The target is the arsenate reductase-like protein of the bacterium *Leadbetterella byssophila*, in a sequence that may be a single domain of it. Its family includes enzymes that help bacteria detoxify arsenic. The binder is a nanobody, and both chains are numbered sequentially from their first residue, so its numbers follow no antibody numbering scheme.

Target sequence: MDTVKIYGIPNCDTVKKAITYLKDNQVPYIFHNFKTDGISPEKLKEWFETFGFNKVVNKSSSTYRALEDKSLVETPESAIKILQATPSMIKRPILENGNNKRIGFKKEEYDELFLK

Starting binder sequence: EVQLVESGGGVVQPGGSLRLSCAASGSISSFNVMAWYRQAPGKQRELVALITDDGGTLSADSVKGRFTISRVNAKDTVYLQMNSLRPEDTALYYCYMNTWSGSRSRAYWGQGTLVTVSS

Modelled complex:
């Protein structure tokens, strides 16, 4: 069984819900904190391909909405630097269990991975 | 309403340094994005550097390694340290701050401070 890795920001409500789910279901995990651990360009590109660029960019974040120049996040190539600098603009959590990957928290999607 | 007042512009020789200041009339801890923009004659306004409420910074490639944005919340002030200045850095430099409250953005611009790099 691969170790579950969950990426996010600790104070985010959705990330807290996902961690609570993992604890309640006795799923061991490693937490990757975007703010202290950073995120590599290679991992961001992988997520762009896996989930789609527009799903990875959190356009609901206050930081995204406060940008004067949305062109900073217009393409995958342009977005790398700003997403690394402003992790709140990365949709979270992201969960990896081997090749199984999920973005955001939906109980039903986690049930598919961890129950039965 | 927040007012932004830039200072620190002036005339400097190539290779010189300047420090721009942007003093806010209210607390800057509530802003999501704080930035410096510049506009040279005949060009579009361009981002120079930004700092976000996450604490991360980003600089334009043209100034990378030479300009540093910072903030001091206790002074309600954002700074731009400009080193190794070049003639192409000549522009009107604007302070920008914006906050999003879930229903509305409130963007503020300063009036600009002129930086001229020439002998």

The structures and binding effects described here are all computed predictions; none has been measured.

The site is a mixed surface. On the target, Ala66, Leu67, Leu72, Ile82 and Ala85 offer nonpolar patches. Around them lie basic Lys35, Arg65 and Lys81, acidic Glu68 and Asp69, and polar Ser62, Thr63, Thr86 and Ser88.

The starting nanobody meets this surface with all three of its variable loops and part of its framework. Its Leu50 and Leu58 cover the target's Ile82, its Asp54 and Asp61 form salt bridges with Lys35 and Lys81, and its Tyr96 and Asn98 hydrogen-bond to the target backbone near Ala66. This nanobody is the first template. A design replaces the template only when it is predicted to bind better.

## Design 1: positions 96 and 98

With tyrosine 96 to arginine and asparagine 98 to methionine in place, binding to the target is predicted to be far weaker than for the template, which stays. In the template, Tyr96 hydrogen-bonds to the backbone of the target's Ala66 and Glu68, and Asn98 to that of Ala66. The variant has no dependable modelled pose, so its own contacts are unknown. Arg96 has a charge suited to Glu68; the likelier loss, by inference, is at Met98, whose side chain cannot replace the amide's hydrogen bond.

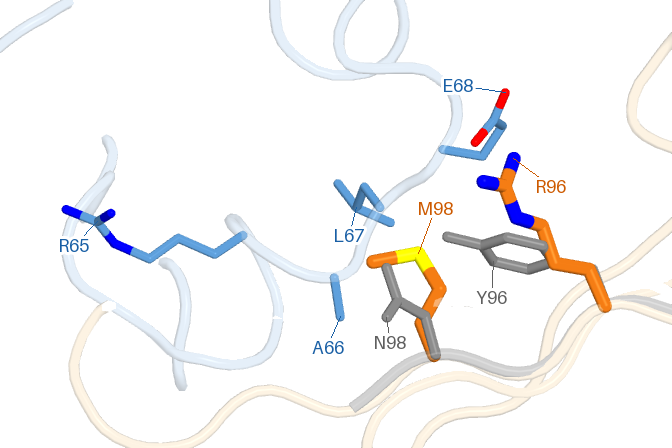
Tyrosine 96 to arginine and asparagine 98 to methionine, laid onto the earlier design's pose, with the old side chains gray, the new ones orange and the target's Arg65, Ala66, Leu67 and Glu68 blue. Each close-up shows one of several predicted models, with close polar atoms joined by dashes; a bond that most other predictions lack is treated as absent in the text.

## Design 2: positions 50, 56 and 58

With leucine 50 to lysine, glycine 56 to glutamine and leucine 58 to tyrosine in place, the binder appears in the modelling to underperform the template by a wide margin. The template is kept. Its Leu50 rests on the target's Ile82, its Leu58 covers Lys81 and Ile82, and its Gly56 only grazes Ala85. No reliable pose shows what replaces these contacts. A plausible reason is that Lys50 brings a positive charge to a nonpolar contact beside the target's own Lys81.

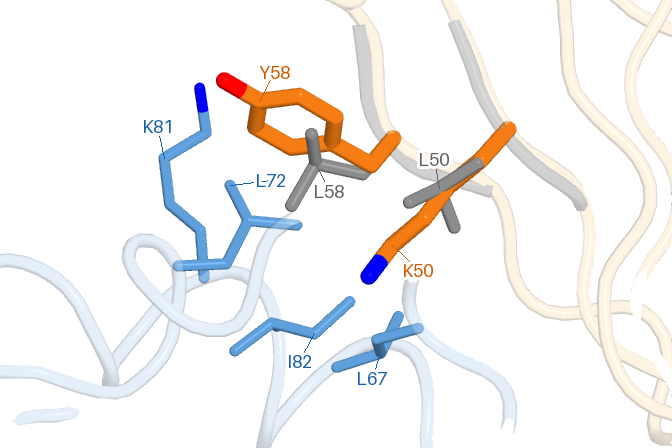
Leucine 50 to lysine and leucine 58 to tyrosine, laid onto the earlier design's pose, with the target's Leu67, Leu72, Lys81 and Ile82.

## Design 3: positions 52 and 98

The substitutions threonine 52 to leucine and asparagine 98 to tryptophan are expected to weaken the complex severely, and the template stands. There, Thr52 touches the target's Thr63 and Thr86, while Asn98 sits against Ala66 and hydrogen-bonds to its backbone. The variant's pose is too uncertain to read. Perhaps the large, mostly nonpolar ring of Trp98 is a poor substitute for a compact amide, though the two changes are not separated.

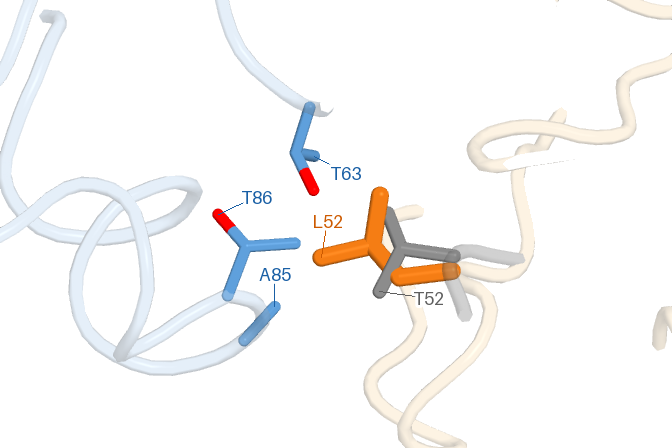
Threonine 52 to leucine, laid onto the earlier design's pose, with the target's Thr63, Ala85 and Thr86.

## Design 4: positions 50, 53 and 59

The variant with leucine 50 to glycine, aspartate 53 to glutamate and serine 59 to threonine behaves in the modelling as a badly compromised binder. The template remains. In it, Leu50 covers the target's Ile82, Asp53 hydrogen-bonds to Thr63, and Ser59 has no lasting target contact. The new interface cannot be modelled with confidence. Glycine has no side chain to cover Ile82, which probably contributes to the loss.

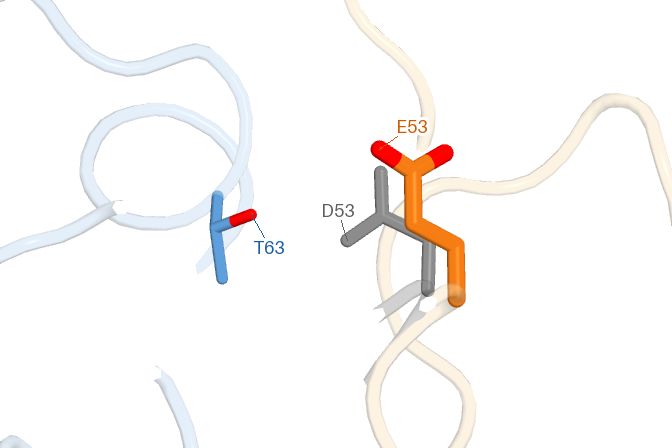
Aspartate 53 to glutamate, laid onto the earlier design's pose, with the target's Thr63.

## Design 5: positions 58, 96 and 100

With leucine 58 to tyrosine, tyrosine 96 to asparagine and tryptophan 100 to glutamine in place, binding is predicted to be stronger than for the template. All three changes are carried forward. Tyr58 keeps the old contacts with the target's Lys81 and Ile82 and adds Leu72. Asn96 gives up the hydrogen bonds of Tyr96 and only skims Glu68, but the unchanged Asn98 now hydrogen-bonds to Glu68. Gln100 still lies against Ser62 and Arg65, as Trp100 did. The broader reach of Tyr58 may help, but the gain belongs to the set.

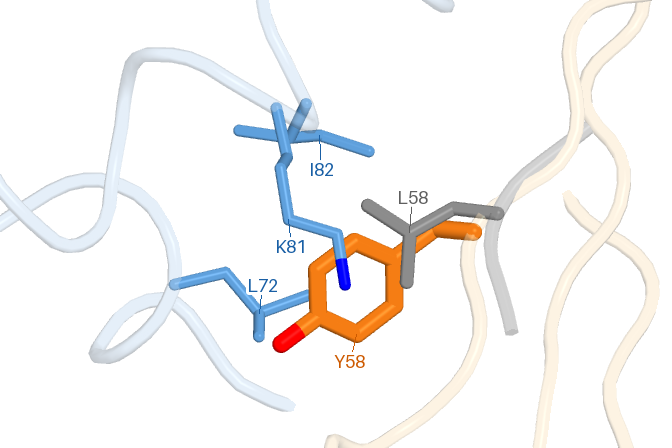
Leucine 58 to tyrosine, with the target's Leu72, Lys81 and Ile82.

## Design 6: positions 50, 58 and 59

With leucine 50 to tyrosine, tyrosine 58 to histidine and serine 59 to glycine in place, the binder appears, by prediction, to fall far short of the template, which is retained. In the template, Leu50 meets the target's Ile82, Tyr58 spans Leu72, Lys81 and Ile82, and the backbone of Ser59 hydrogen-bonds to Lys81. The variant's contacts cannot be assigned. Histidine is smaller and more polar than tyrosine, so it may cover the nonpolar residues less well.

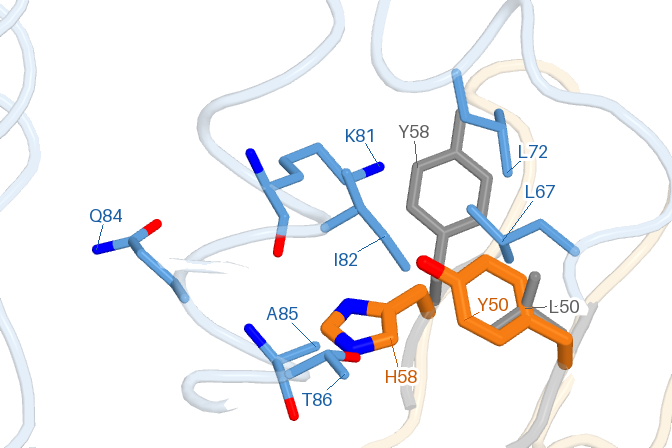
Leucine 50 to tyrosine and tyrosine 58 to histidine, laid onto the earlier design's pose, with the target's Leu67, Leu72, Lys81, Ile82, Gln84, Ala85 and Thr86.

## Design 7: positions 52, 53 and 56

The substitutions threonine 52 to isoleucine, aspartate 53 to serine and glycine 56 to lysine are expected to weaken the complex greatly. The template is unchanged. Its Thr52 touches the target's Thr63 and hydrogen-bonds to Thr86, its Asp53 hydrogen-bonds to Thr63, and its Gly56 lies at the edge of Ala85. The model settles on no trustworthy arrangement for the variant. One possible cause is the long, charged Lys56 beside small, nonpolar Ala85.

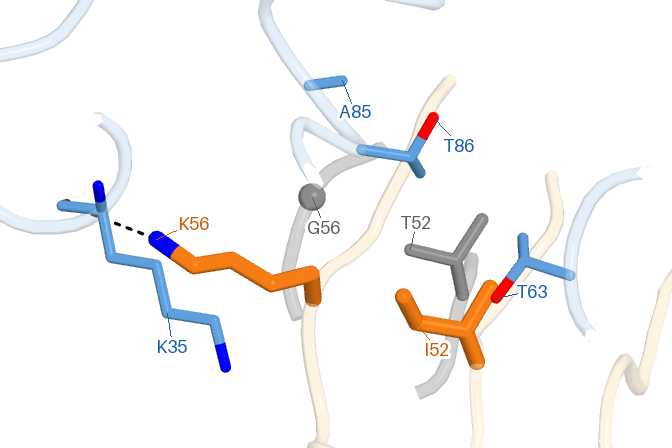
Threonine 52 to isoleucine and glycine 56 to lysine, with the target's Lys35, Thr63, Ala85 and Thr86.

## Design 8: positions 32 and 56

The variant with asparagine 32 to phenylalanine and glycine 56 to phenylalanine behaves in the computation as a severely compromised binder, and the template is kept. Asn32 lies against the target's Ser62 and Ala66, and Gly56 has only slight contact with Ala85. The fate of both contacts is unclear without a credible pose. Both changes put a large aromatic ring where a smaller residue fitted, so crowding is a reasonable suspicion.

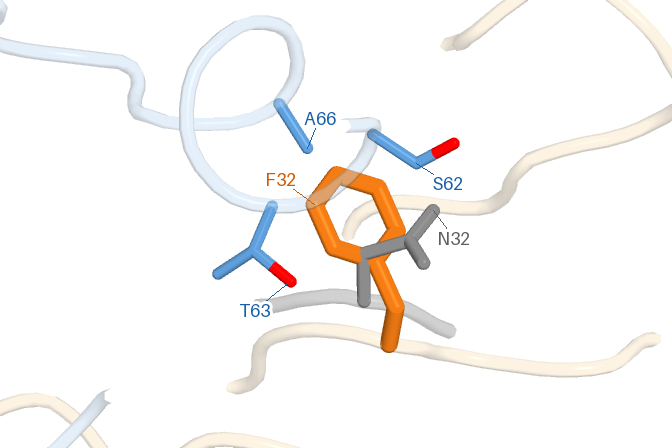
Asparagine 32 to phenylalanine, laid onto the earlier design's pose, with the target's Ser62, Thr63 and Ala66.

## Design 9: positions 54, 58 and 59

With aspartate 54 to proline, tyrosine 58 to serine and serine 59 to leucine in place, binding is predicted to be much weaker than for the template, which stays. Asp54 forms a salt bridge with the target's Lys35, hydrogen-bonds to Ser88 and touches Thr86 and Pro87. Tyr58 covers Leu72, Lys81 and Ile82. The modelling offers no firm replacement for either set. Proline has no charge to pair with Lys35, a likely part of the cost, alongside the loss of the tyrosine ring.

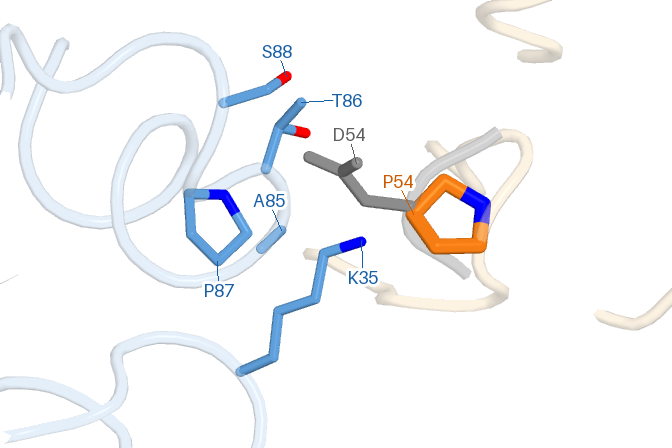
Aspartate 54 to proline, with the target's Lys35, Ala85, Thr86, Pro87 and Ser88.

## Design 10: positions 52, 53 and 54

With threonine 52 to glutamine, aspartate 53 to methionine and aspartate 54 to glutamate in place, the binder appears to underperform the template in the prediction, though less drastically than a collapse. The template is not replaced. Here the new contacts can be read. Gln52 hydrogen-bonds to the target's Thr63 and Ser88, but Met53 touches nothing steadily and Glu54 only brushes Lys35, losing the salt bridge and the Ser88 hydrogen bonds. Arg45 gains a salt bridge with Glu68, while Leu47 loses Leu72. Glu54 keeps the negative charge, so its extra length may be what suits this spot poorly.

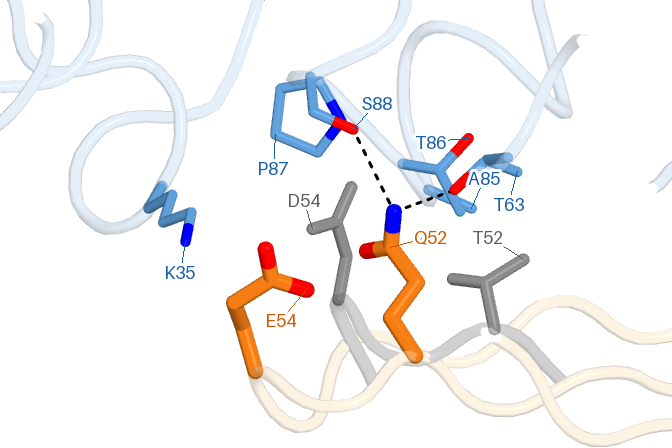
Threonine 52 to glutamine and aspartate 54 to glutamate, with the target's Lys35, Thr63, Ala85, Thr86, Pro87 and Ser88.

## Design 11: positions 33, 53 and 96

The substitutions valine 33 to methionine, aspartate 53 to serine and asparagine 96 to glutamate are expected to weaken the complex by a large margin, and the template holds. Val33 nestles against the target's Ala66 and Leu67, Asp53 hydrogen-bonds to Thr63, and Asn96 lies at the margin of Glu68. What the variant does instead is not resolved. Glu96 would set a negative charge near the target's Glu68, so repulsion is a likely contributor.

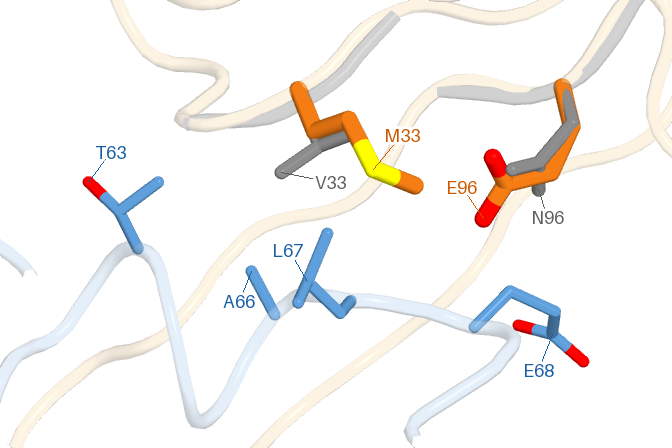
Valine 33 to methionine and asparagine 96 to glutamate, laid onto the earlier design's pose, with the target's Thr63, Ala66, Leu67 and Glu68.

## Design 12: positions 50, 57 and 58

The variant with leucine 50 to asparagine, threonine 57 to tryptophan and tyrosine 58 to methionine behaves in the modelling as a heavily compromised binder. The template continues. Its Leu50 and Tyr58 together cover the target's Ile82, with Tyr58 also reaching Leu72 and Lys81, while Thr57 scarcely meets Ala85. No pose is secure enough to show the new contacts. Asn50 puts a polar amide against nonpolar Ile82, which may be unfavorable.

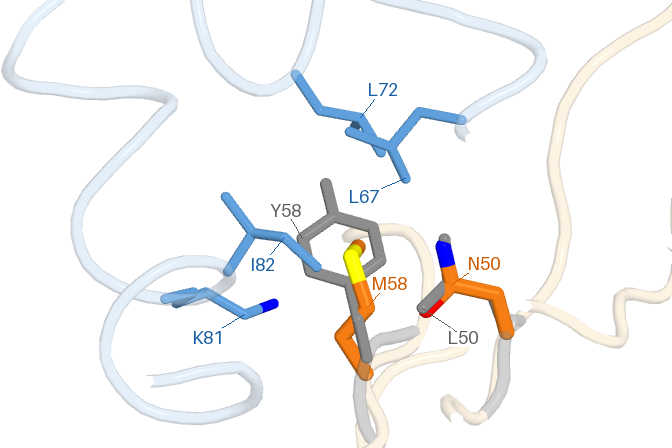
Tyrosine 58 to methionine and leucine 50 to asparagine, laid onto the earlier design's pose, with the target's Leu67, Leu72, Lys81 and Ile82.

## Design 13: positions 52 and 100

With threonine 52 to alanine and glutamine 100 to methionine in place, binding is predicted to be about the same as for the template, so neither change is carried forward. Ala52 still touches the target's Thr86 but loses Thr63 and the hydrogen bond. Met100 keeps Arg65 and exchanges Ser62 for Ala66. Asp54 loses its salt bridge with Lys35, while Val33 gains Thr63. The nonpolar contact of Met100 with Ala66 may offset some of the losses.

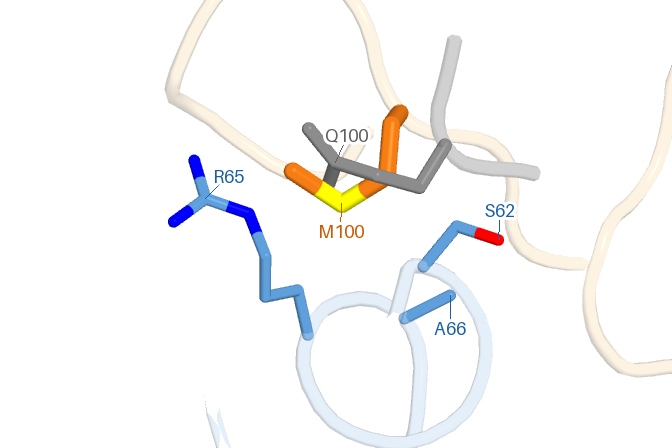
Glutamine 100 to methionine, with the target's Ser62, Arg65 and Ala66.

## Design 14: positions 57 and 101

With threonine 57 to isoleucine and serine 101 to arginine in place, the binder appears, by prediction, to outbind the template. Both changes are carried forward. Ile57 has the same faint contact with the target's Ala85 as Thr57, and Arg101, like Ser101, has no lasting contact. Elsewhere, Asn32 loses Ser62, Val33 loses Leu67 and Thr52 loses Thr63. The contacts therefore do not explain the gain, and the two changes cannot be told apart.

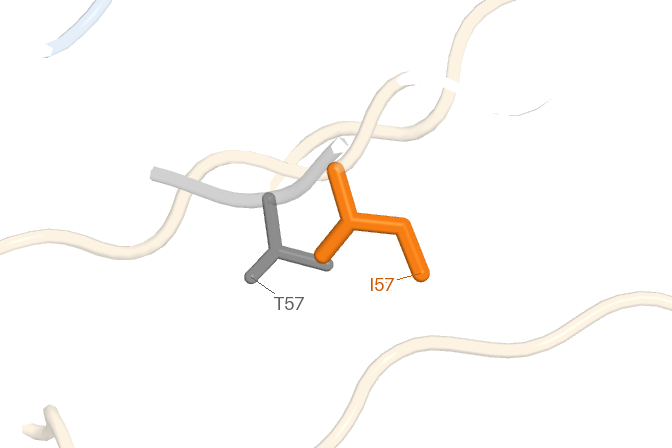
Threonine 57 to isoleucine, with no target residue close enough to be drawn.

## Design 15: positions 58, 59 and 96

The substitutions tyrosine 58 to histidine, serine 59 to aspartate and asparagine 96 to aspartate are expected to weaken the complex severely. The template is retained. Its Tyr58 spans the target's Leu72, Lys81 and Ile82, the backbone of Ser59 hydrogen-bonds to Lys81, and Asn96 skirts Glu68. The variant's interface stays undetermined. Asp59 has a charge suited to Lys81, but Asp96 would face Glu68 with a like charge, a probable handicap.

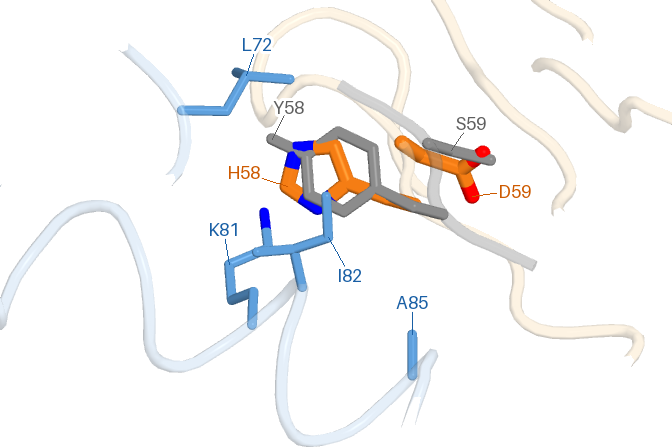
Tyrosine 58 to histidine and serine 59 to aspartate, with the target's Leu72, Lys81, Ile82 and Ala85.

## Design 16: positions 52 and 58

The variant with threonine 52 to serine and tyrosine 58 to asparagine behaves in the computation as a profoundly compromised binder, and the template stays. Thr52 touches the target's Thr86, and Tyr58 covers Leu72, Lys81 and Ile82. Again, the model gives no sound picture of the replacements. Asn58 is smaller and more polar than tyrosine, so poorer cover of Leu72 and Ile82 is the likelier problem.

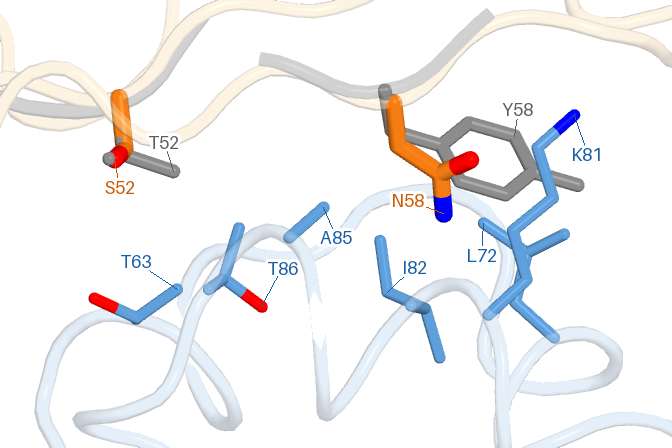
Tyrosine 58 to asparagine and threonine 52 to serine, laid onto the earlier design's pose, with the target's Thr63, Leu72, Lys81, Ile82, Ala85 and Thr86.

## The best design

The best design overall is the one from design 14. It combines tyrosine 58, asparagine 96 and glutamine 100 with isoleucine 57 and arginine 101, and is predicted to bind far better than the starting nanobody. Its modelled interface deserves moderate confidence.

Final binder sequence: EVQLVESGGGVVQPGGSLRLSCAASGSISSFNVMAWYRQAPGKQRELVALITDDGGIYSADSVKGRFTISRVNAKDTVYLQMNSLRPEDTALYYCNMNTQRGSRSRAYWGQGTLVTVSS

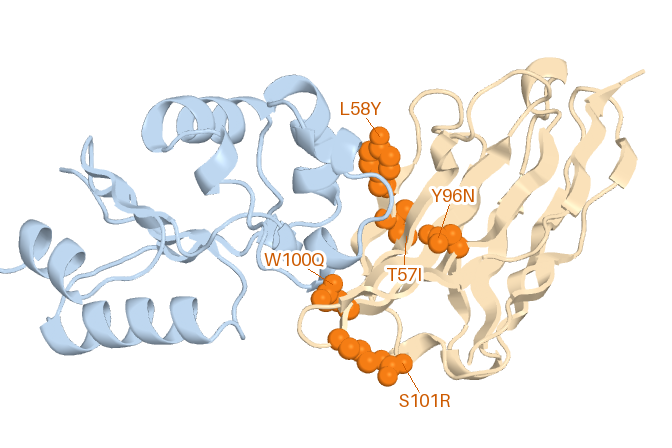
The whole final complex, with the target pale blue, the binder pale orange and the side chains that differ from the start shown as orange spheres.

## What this target wants from a binder

The predictions favor a broad nonpolar contact over the target's Leu72 and Ile82, supplied by the binder's Leu50 and Tyr58. Every design that replaces Leu50, whether with lysine, glycine, tyrosine or asparagine, does much worse, as does every one that replaces Tyr58, with histidine, serine, methionine or asparagine. Each of these designs carries other changes too, and Tyr58 itself also appears in one failed combination, so it is not sufficient alone.

Near Ala66 and Glu68, the predictions favor a compact amide at position 98, which hydrogen-bonds to both residues in the final model. At position 96, asparagine is accepted, while designs with glutamate or aspartate there fare badly, in keeping with repulsion from Glu68. Arginine also fails there, but only alongside the loss of Asn98.

Acidic side chains suit the basic residues: Asp54 pairs with Lys35 and Asp61 with Lys81. Neither proline nor glutamate serves at 54 in the combinations tried, yet design 13 loses the Lys35 salt bridge at no predicted cost, so that bridge may not be essential. The binder's Lys64 lies near Lys81, a like-charge pairing that no design addresses.

Some positions are more forgiving. Alanine at 52 and methionine at 100 are tolerated together. Gly56 is best left small, since glutamine, lysine and phenylalanine all appear in failed sets. Ile57 and Arg101 accompany a predicted gain that the contacts leave unexplained, so they are better treated as an observation than as a rule.